How does a small protein grip a surface that mixes oily side chains, charged groups and exposed backbone? Each asks for a different partner, and covering a polar group without replacing its bonds to water carries a cost. Here the surface belongs to a helix-turn-helix domain-containing protein from Bacillota, and the binder is a 94-residue minibinder.

Target sequence: MRKNFYSVKEFYQILNFQVSKTTIYNQIKSGKIPVTYIGNCTLIPGYWVEDFCKRCKIEPVEDKDNG

Starting binder: SRRVRRAVKDIIRVIQEEFLDYGPKIPGLDLNIRIRGRIVTLRLKTKMPKKEKKLIEKMAFRILRRVKRIYPGLKAEVERDEYGVISVIRFFLQ

Modelled complex:
């Protein structure tokens, strides 16, 4: 589902909770992830999140074998 | 198995973390991660193979080194395309 902005928590969820929030915040601090601040919310532009997901695509796992 | 699922998650995490770091520096690079059974396949495709070859190689070896650090006994295979650019990494899970 496309959004104009994603919170850090939403990006963390999109990465399937694998990359820590600390890592995400460090990338924000270093300027590698663009953000805007609205109130207390740290928001990542939707175009950036969607580009990252498109460029680092994880194929859907088939039903029959997940380990 | 729980061990296989954990290894898959760790490998995906390493790939995503390294692409967060390297992706902006390698604008022509797209990654595809496929999980089939006990094999995780990372495909690396670049629109600019000659220009991006060295940075792709650096990122790929960091991924391999980090995964090997977590799982020292894990086997991995690397393929290269016609330009010598690393194009596939396969991780074989136990």
């Amino acid at each position: 589902m496309r959004k104009n902005f994603y919170s850090v928590k939403e990006f963390y969820q999109i990465l399937n909770f694998q990359v820590s929030k600390t890592t995400i915040y460090n990338q924000i601090k270093s300027g590698k992830i663009p953000v805007t601040y609205i109130g207390n919310c740290t928001l990542i532009p939707g175009y950036w999140v969607e580009d990252f997901c498109k460029r680092c695509k994880i194929e859907p796992v088939e039903d029959k074998d997940n380990g | 198995s729980r061990r296989v699922r954990r290894a898959v998650k760790d490998i995906i995490r390493v790939i995503q973390e390294e692409f967060l770091d390297y992706g902006p520096k390698i604008p022509g690079l797209d990654l595809n991660i496929r999980i089939r059974g006990r094999i995780v396949t990372l495909r690396l495709k670049t629109k600019m193979p000659k220009k991006e070859k060295k940075l792709i190689e650096k990122m790929a070896f960091r991924i391999l080194r980090r995964v090997k650090r977590i799982y020292p006994g894990l086997k991995a295979e690397v393929e290269r395309d016609e330009y010598g650019v690393i194009s596939v990494i396969r991780f074989f899970l136990q």

All structures and binding effects described here come from computation, and none is measured. At the start, the binder's first helix lies against the target, while its first strand pairs with the target backbone from R55 to E59. Each variant is compared with the parent sequence, meaning the best design so far.

## Variant 1: K9R

Q: What does K9R do in the binder's first helix?

A: Predicted affinity is essentially unchanged, and the parent sequence stays. Lysine and arginine both rest against target Q18, and these long, positive side chains appear interchangeable here.

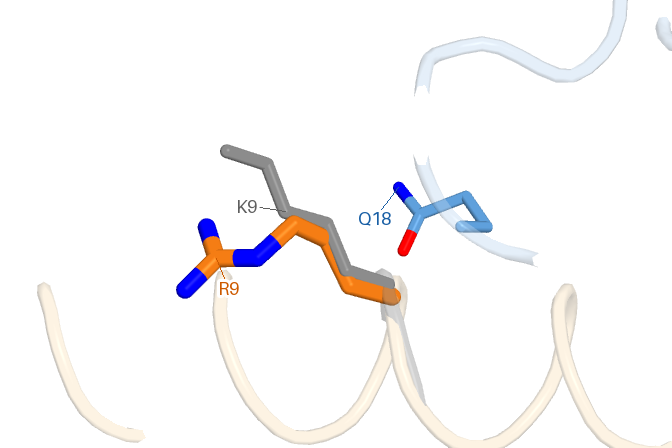
K9R is shown beside target Q18, with the old side chain gray, the new one orange and target residues blue. Only one of the repeated predictions is pictured each time, with dashes for its possible hydrogen bonds; the discussion ignores those that don't recur across predictions.

## Variant 2: G23F

Q: What follows from G23F, at the end of that helix?

A: Computed binding goes up, and this becomes the parent sequence. Glycine offers only a backbone hydrogen bond to target R55. Phenylalanine trades that for contact with target W48, D51, F52 and R55, probably covering aromatic surface that glycine leaves bare. Nearby, binder L20 reaches target I33 and binder D21 gains a hydrogen bond to target Q27.

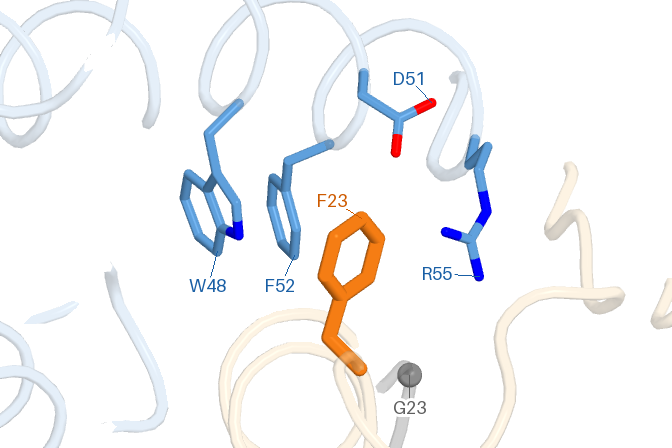
G23F is shown with target W48, D51, F52 and R55.

## Variant 3: P27Q

Q: Does P27Q, in the loop after the helix, matter?

A: Predicted affinity holds level, so the edit is left out. Either residue bonds to target R55 through its backbone, which may make the side chain unimportant. Binder D21 loses its hydrogen bond to target Q27 at no evident cost.

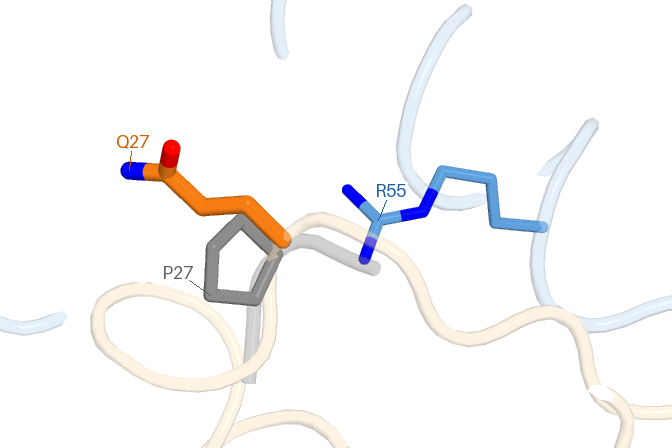
P27Q is shown with target R55.

## Variant 4: D30E

Q: What happens when D30E lengthens an acid in the binder's first strand?

A: Computed binding stays about the same, as does the parent sequence. Aspartate forms a salt bridge with target R55, whereas glutamate simply lies against it. That particular charge pair seems dispensable.

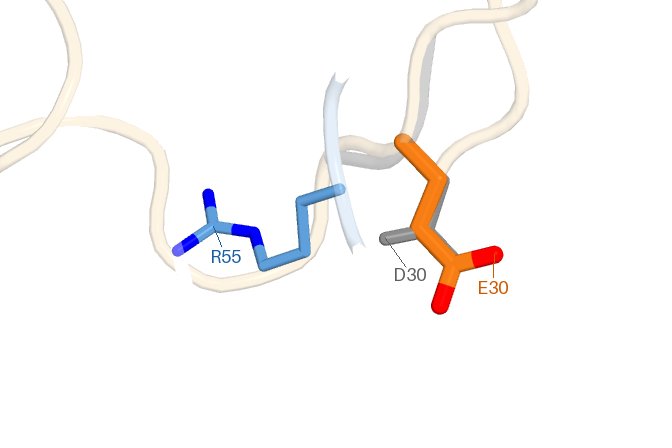
D30E is shown with target R55.

## Variant 5: L20M, L31V, N32K

Q: How does the binder fare with L20M in the helix and L31V and N32K in the strand?

A: Predicted affinity is lower, and the edits are discarded. M20 keeps leucine's partners and adds target V19, while V31 preserves the backbone pairing. K32, however, loses asparagine's hydrogen bond to target E59 and only grazes that acid, despite its opposite charge. This loss is a plausible cause, though no edit is tested alone.

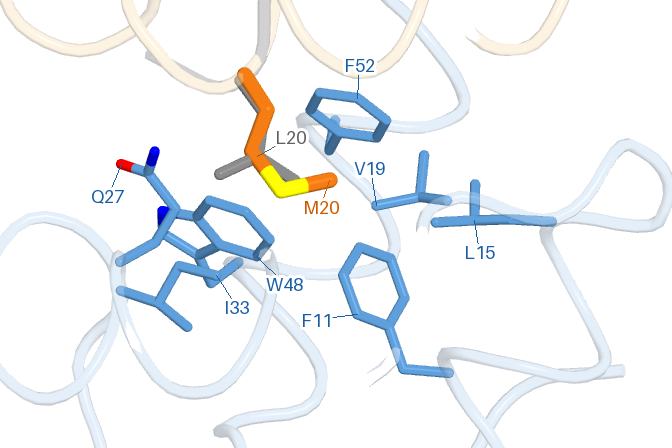
L20M is shown with target F11, L15, V19, Q27, I33, W48 and F52.

## Variant 6: K9Q, F19M, L31W

Q: What comes of K9Q and F19M in the helix, with L31W in the strand?

A: Computed binding goes down, so the parent sequence stands. Binder F19 touches target F52, R55 and C56, but methionine retains only C56. W31 keeps the strand paired and adds contact with target R55, while position 9 remains marginal. Binder D30 loses its salt bridge, and binder K25 nears the like-charged target K32. The missing ring or the bulky tryptophan could be responsible.

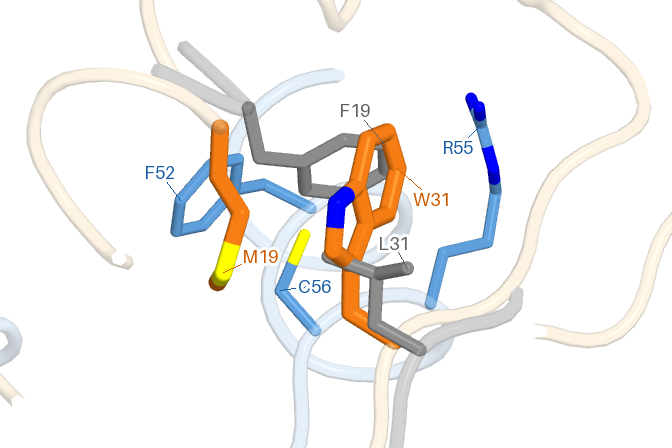
L31W and F19M are shown with target F52, R55 and C56.

## Variant 7: D21Y

Q: What is the effect of D21Y, late in the helix?

A: The variant has lower predicted affinity and is dropped. Aspartate hydrogen-bonds to target Q27 and holds target K32 through a salt bridge and a backbone hydrogen bond. Tyrosine merely leans on K32, and its neutral ring apparently cannot replace those polar interactions.

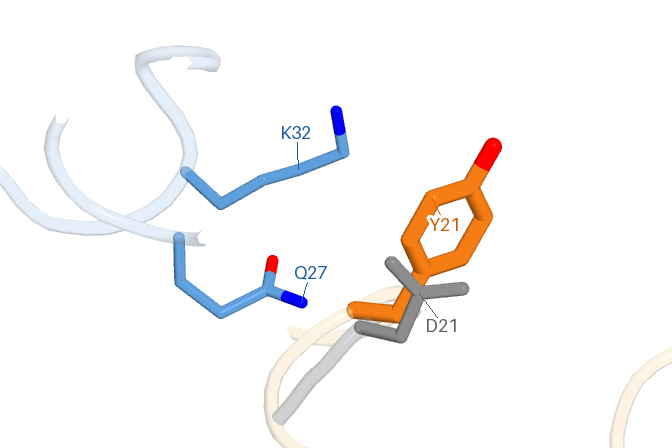
D21Y is shown with target Q27 and K32.

## Variant 8: F23L

Q: What if F23L puts an aliphatic side chain at the helix end?

A: Computed binding goes down, and F23 stays. Of target W48, D51, F52 and R55, leucine reaches only W48, and binder D21 loses its bond to target Q27. A broad, flat ring probably spans this patch better.

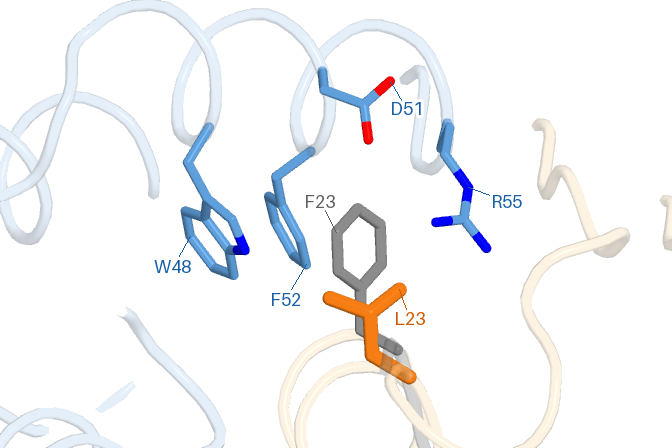
F23L is shown with target W48, D51, F52 and R55.

## Variant 9: F23L, I26L, I33T

Q: And what if F23L comes with I26L in the loop and I33T in the strand?

A: Predicted affinity is about equal to that of the parent sequence, which is retained. L23 again reaches only target W48. L26 keeps the backbone bond to target R55, and T33 keeps both the pairing with target K57 and E59 and the contact with I58. The added edits seem to offset F23L, but the contacts do not show how.

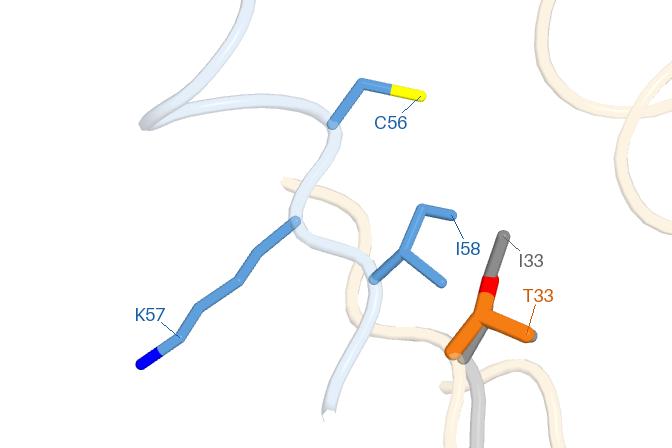
I33T is shown with target C56, K57 and I58.

## Variant 10: I12L, D21E, I35V

Q: How do I12L and D21E in the helix combine with I35V in the strand?

A: Computed binding goes down, and none is adopted. Position 12 shifts from target I58 to Q18, and the shorter V35 loses target V61. E21 keeps the salt bridge to target K32 and the hydrogen bond to Q27, though not the backbone bond. Lost hydrophobic contact may explain the decline, showing how even conservative edits can change partners.

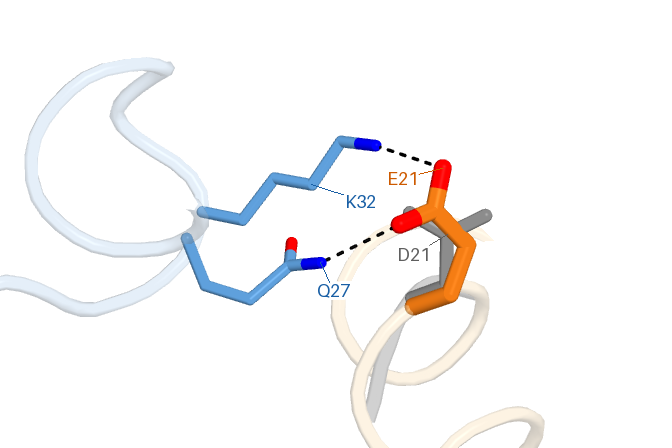
D21E is shown with target Q27 and K32.

## Variant 11: R13Q

Q: What does removing a helix charge with R13Q do?

A: Predicted affinity is lower, so arginine remains. Both side chains touch target Q18, and the contacts leave the difference unexplained.

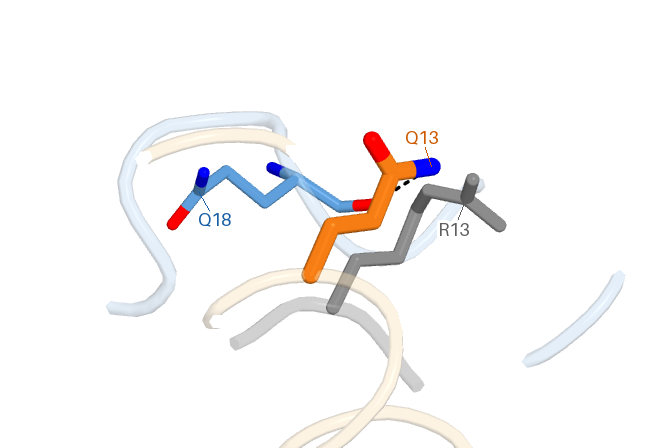
R13Q is shown with target Q18.

## Variant 12: K9I, E17S, L20V

Q: Where do the helix edits K9I, E17S and L20V lead?

A: Computed binding goes down sharply, and the variant is set aside. It cannot be placed reliably on the target, so its contacts are unknown. In the parent sequence, K9 skims target Q18, E17 meets V19, and L20 nestles among F11, Q27, I33 and F52. Valine might underfill that space, and it favors helices less than leucine does, but the blame cannot be apportioned.

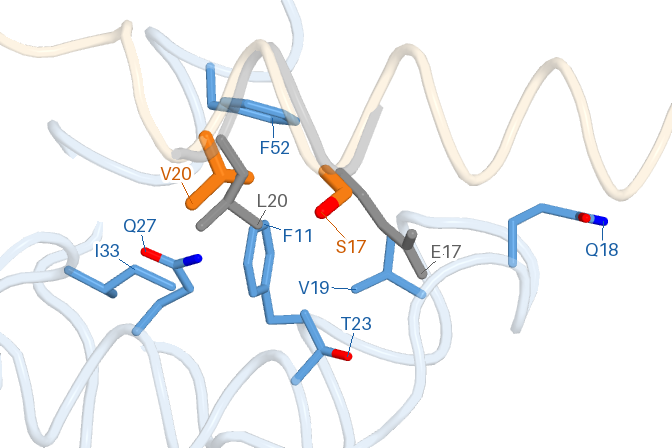
L20V and E17S are shown with target F11, Q18, V19, T23, Q27, I33 and F52.

## Variant 13: V4I, D21V, L31N

Q: What about V4I and D21V in the helix, plus L31N in the strand?

A: Predicted affinity is far lower, and the parent sequence is kept. No trustworthy bound arrangement emerges. V4 has no lasting target contact to lose, but D21V removes the charge facing target K32, and L31N puts a polar group where leucine meets target C56. Either could contribute.

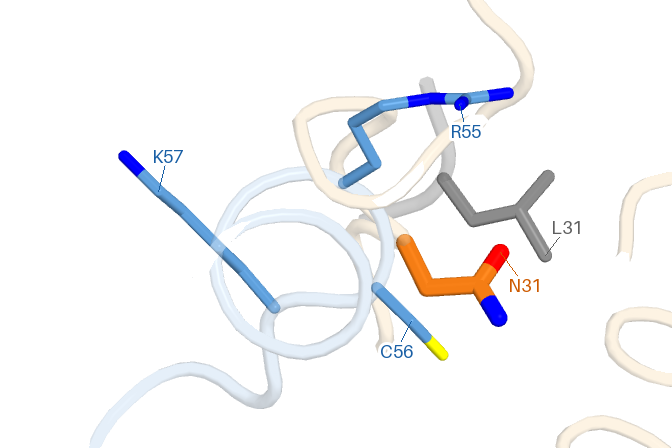
L31N is shown with target R55, C56 and K57, with the variant laid onto the earlier design's pose.

## Variant 14: K9R, I26L, P27Q

Q: What happens when K9R joins the loop edits I26L and P27Q?

A: Computed binding goes up, and all three enter the parent sequence. R9 sits more firmly against target Q18, while binder L26 and Q27 maintain the backbone bonds to target R55. K9R and P27Q are each neutral alone, so the gain may come from I26L or from the combination. The contacts change too little to say.

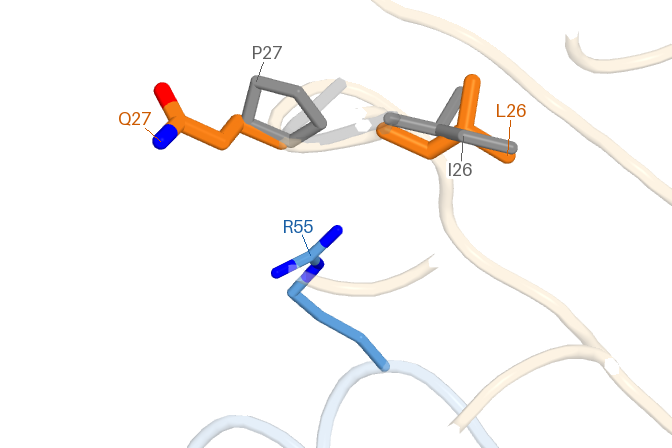
I26L and P27Q are shown with target R55.

## Variant 15: Q16L, D30E, L31I

Q: How does Q16L in the helix work with D30E and L31I in the strand?

A: Predicted affinity is higher, and these edits are carried forward. Glutamine only brushes a largely hydrophobic patch, whereas L16 settles against target V19 and F52. I31 preserves the pairing and the contact with target C56, and isoleucine generally suits strands. E30 exchanges a salt bridge for simple contact with target R55, to which binder F23 gains a backbone bond. Binder R9 and R13 let go of target Q18, and E17 of V19. Better hydrophobic fit is a likely explanation, though neither Q16L nor L31I is isolated.

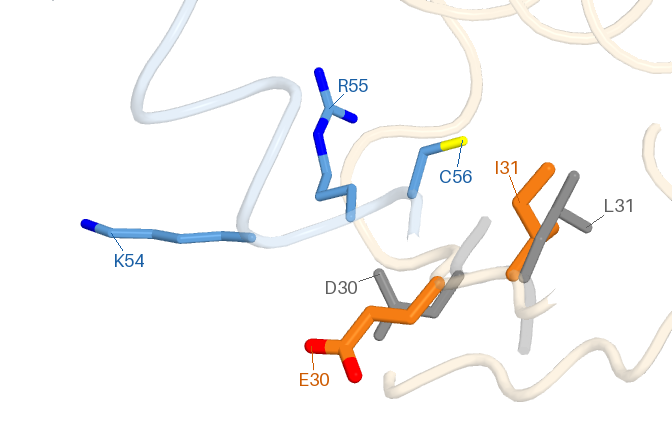
L31I and D30E are shown with target K54, R55 and C56.

## Variant 16: F19Y, F23L, I33K

Q: What results from F19Y and F23L in the helix, with I33K in the strand?

A: Computed binding goes down steeply, so none is kept. Y19 loses target R55, and L23 loses W48, D51 and F52. K33 stays paired but brings a charge beside hydrophobic target I58. Hydrogen bonds also disappear at binder positions 23, 26 and 32, suggesting that the damage is spread across the interface.

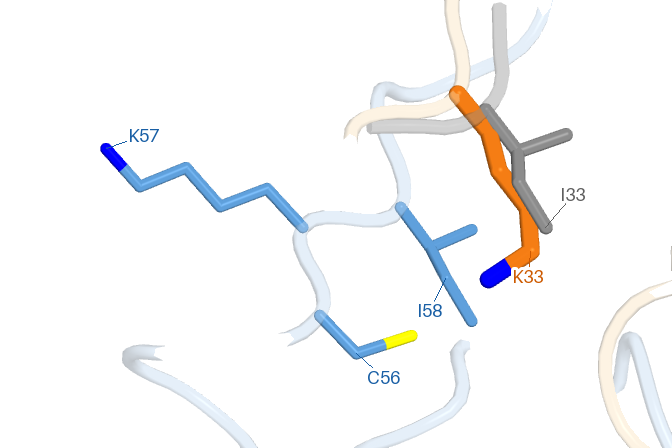
I33K is shown with target C56, K57 and I58.

## Variant 17: I31H

Q: What does I31H do by itself in the strand?

A: Predicted affinity is much lower, and isoleucine stays. Histidine keeps the pairing with target R55 and K57, still touches C56, and even adds a hydrogen bond to the R55 backbone. The contacts alone do not explain the drop, but burying a polar ring may cost more than that bond repays.

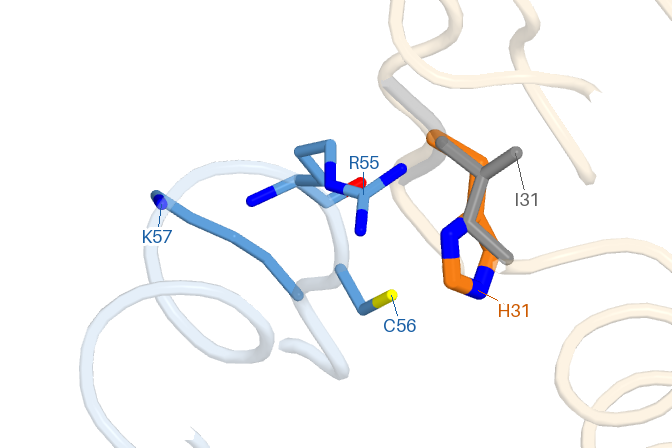
I31H is shown with target R55, C56 and K57.

## What the target wants

The best design is variant 15, carrying K9R, Q16L, G23F, I26L, P27Q, D30E and L31I. Its predicted affinity is far higher than at the start, and its interface is modelled with confidence.

Final binder: SRRVRRAVRDIIRVILEEFLDYFPKLQGLEINIRIRGRIVTLRLKTKMPKKEKKLIEKMAFRILRRVKRIYPGLKAEVERDEYGVISVIRFFLQ

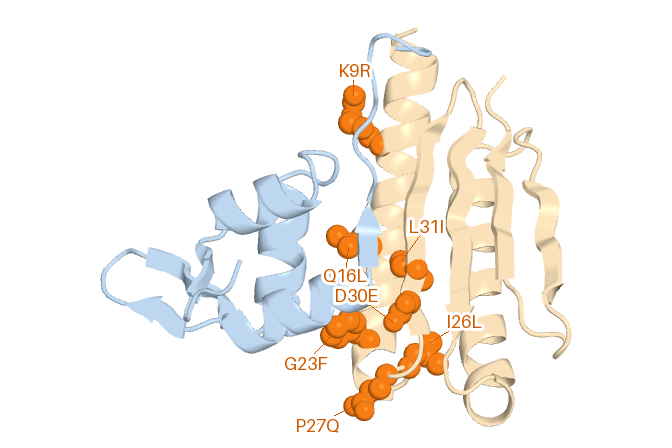
The whole final complex is shown with the target pale blue, the binder pale orange and side chains that differ from the start as orange spheres.

The predictions favor a hydrophobic helix face over target F52 and its neighbors, formed by binder L16, F19, L20 and F23. The clearest single gain is the ring at position 23, which also covers target W48. Beside this face, an acid at binder position 21 suits target K32.

They also favor a strand paired with the target backbone through binder positions 31 and 33, with leucine or isoleucine at 31 against target C56. Binder N32, R34 and R36 give target E59 polar and positive partners, while binder I12 and I35 reach target I58 and V61. Positions 9, 27 and 30 tolerate the single edits tried.

The predictions argue against histidine at binder position 31, tyrosine at 21, glutamine at 13 and, on its own, leucine at 23. Shortening L20 or placing a charge at 33 also looks risky, although that evidence comes only from combined edits.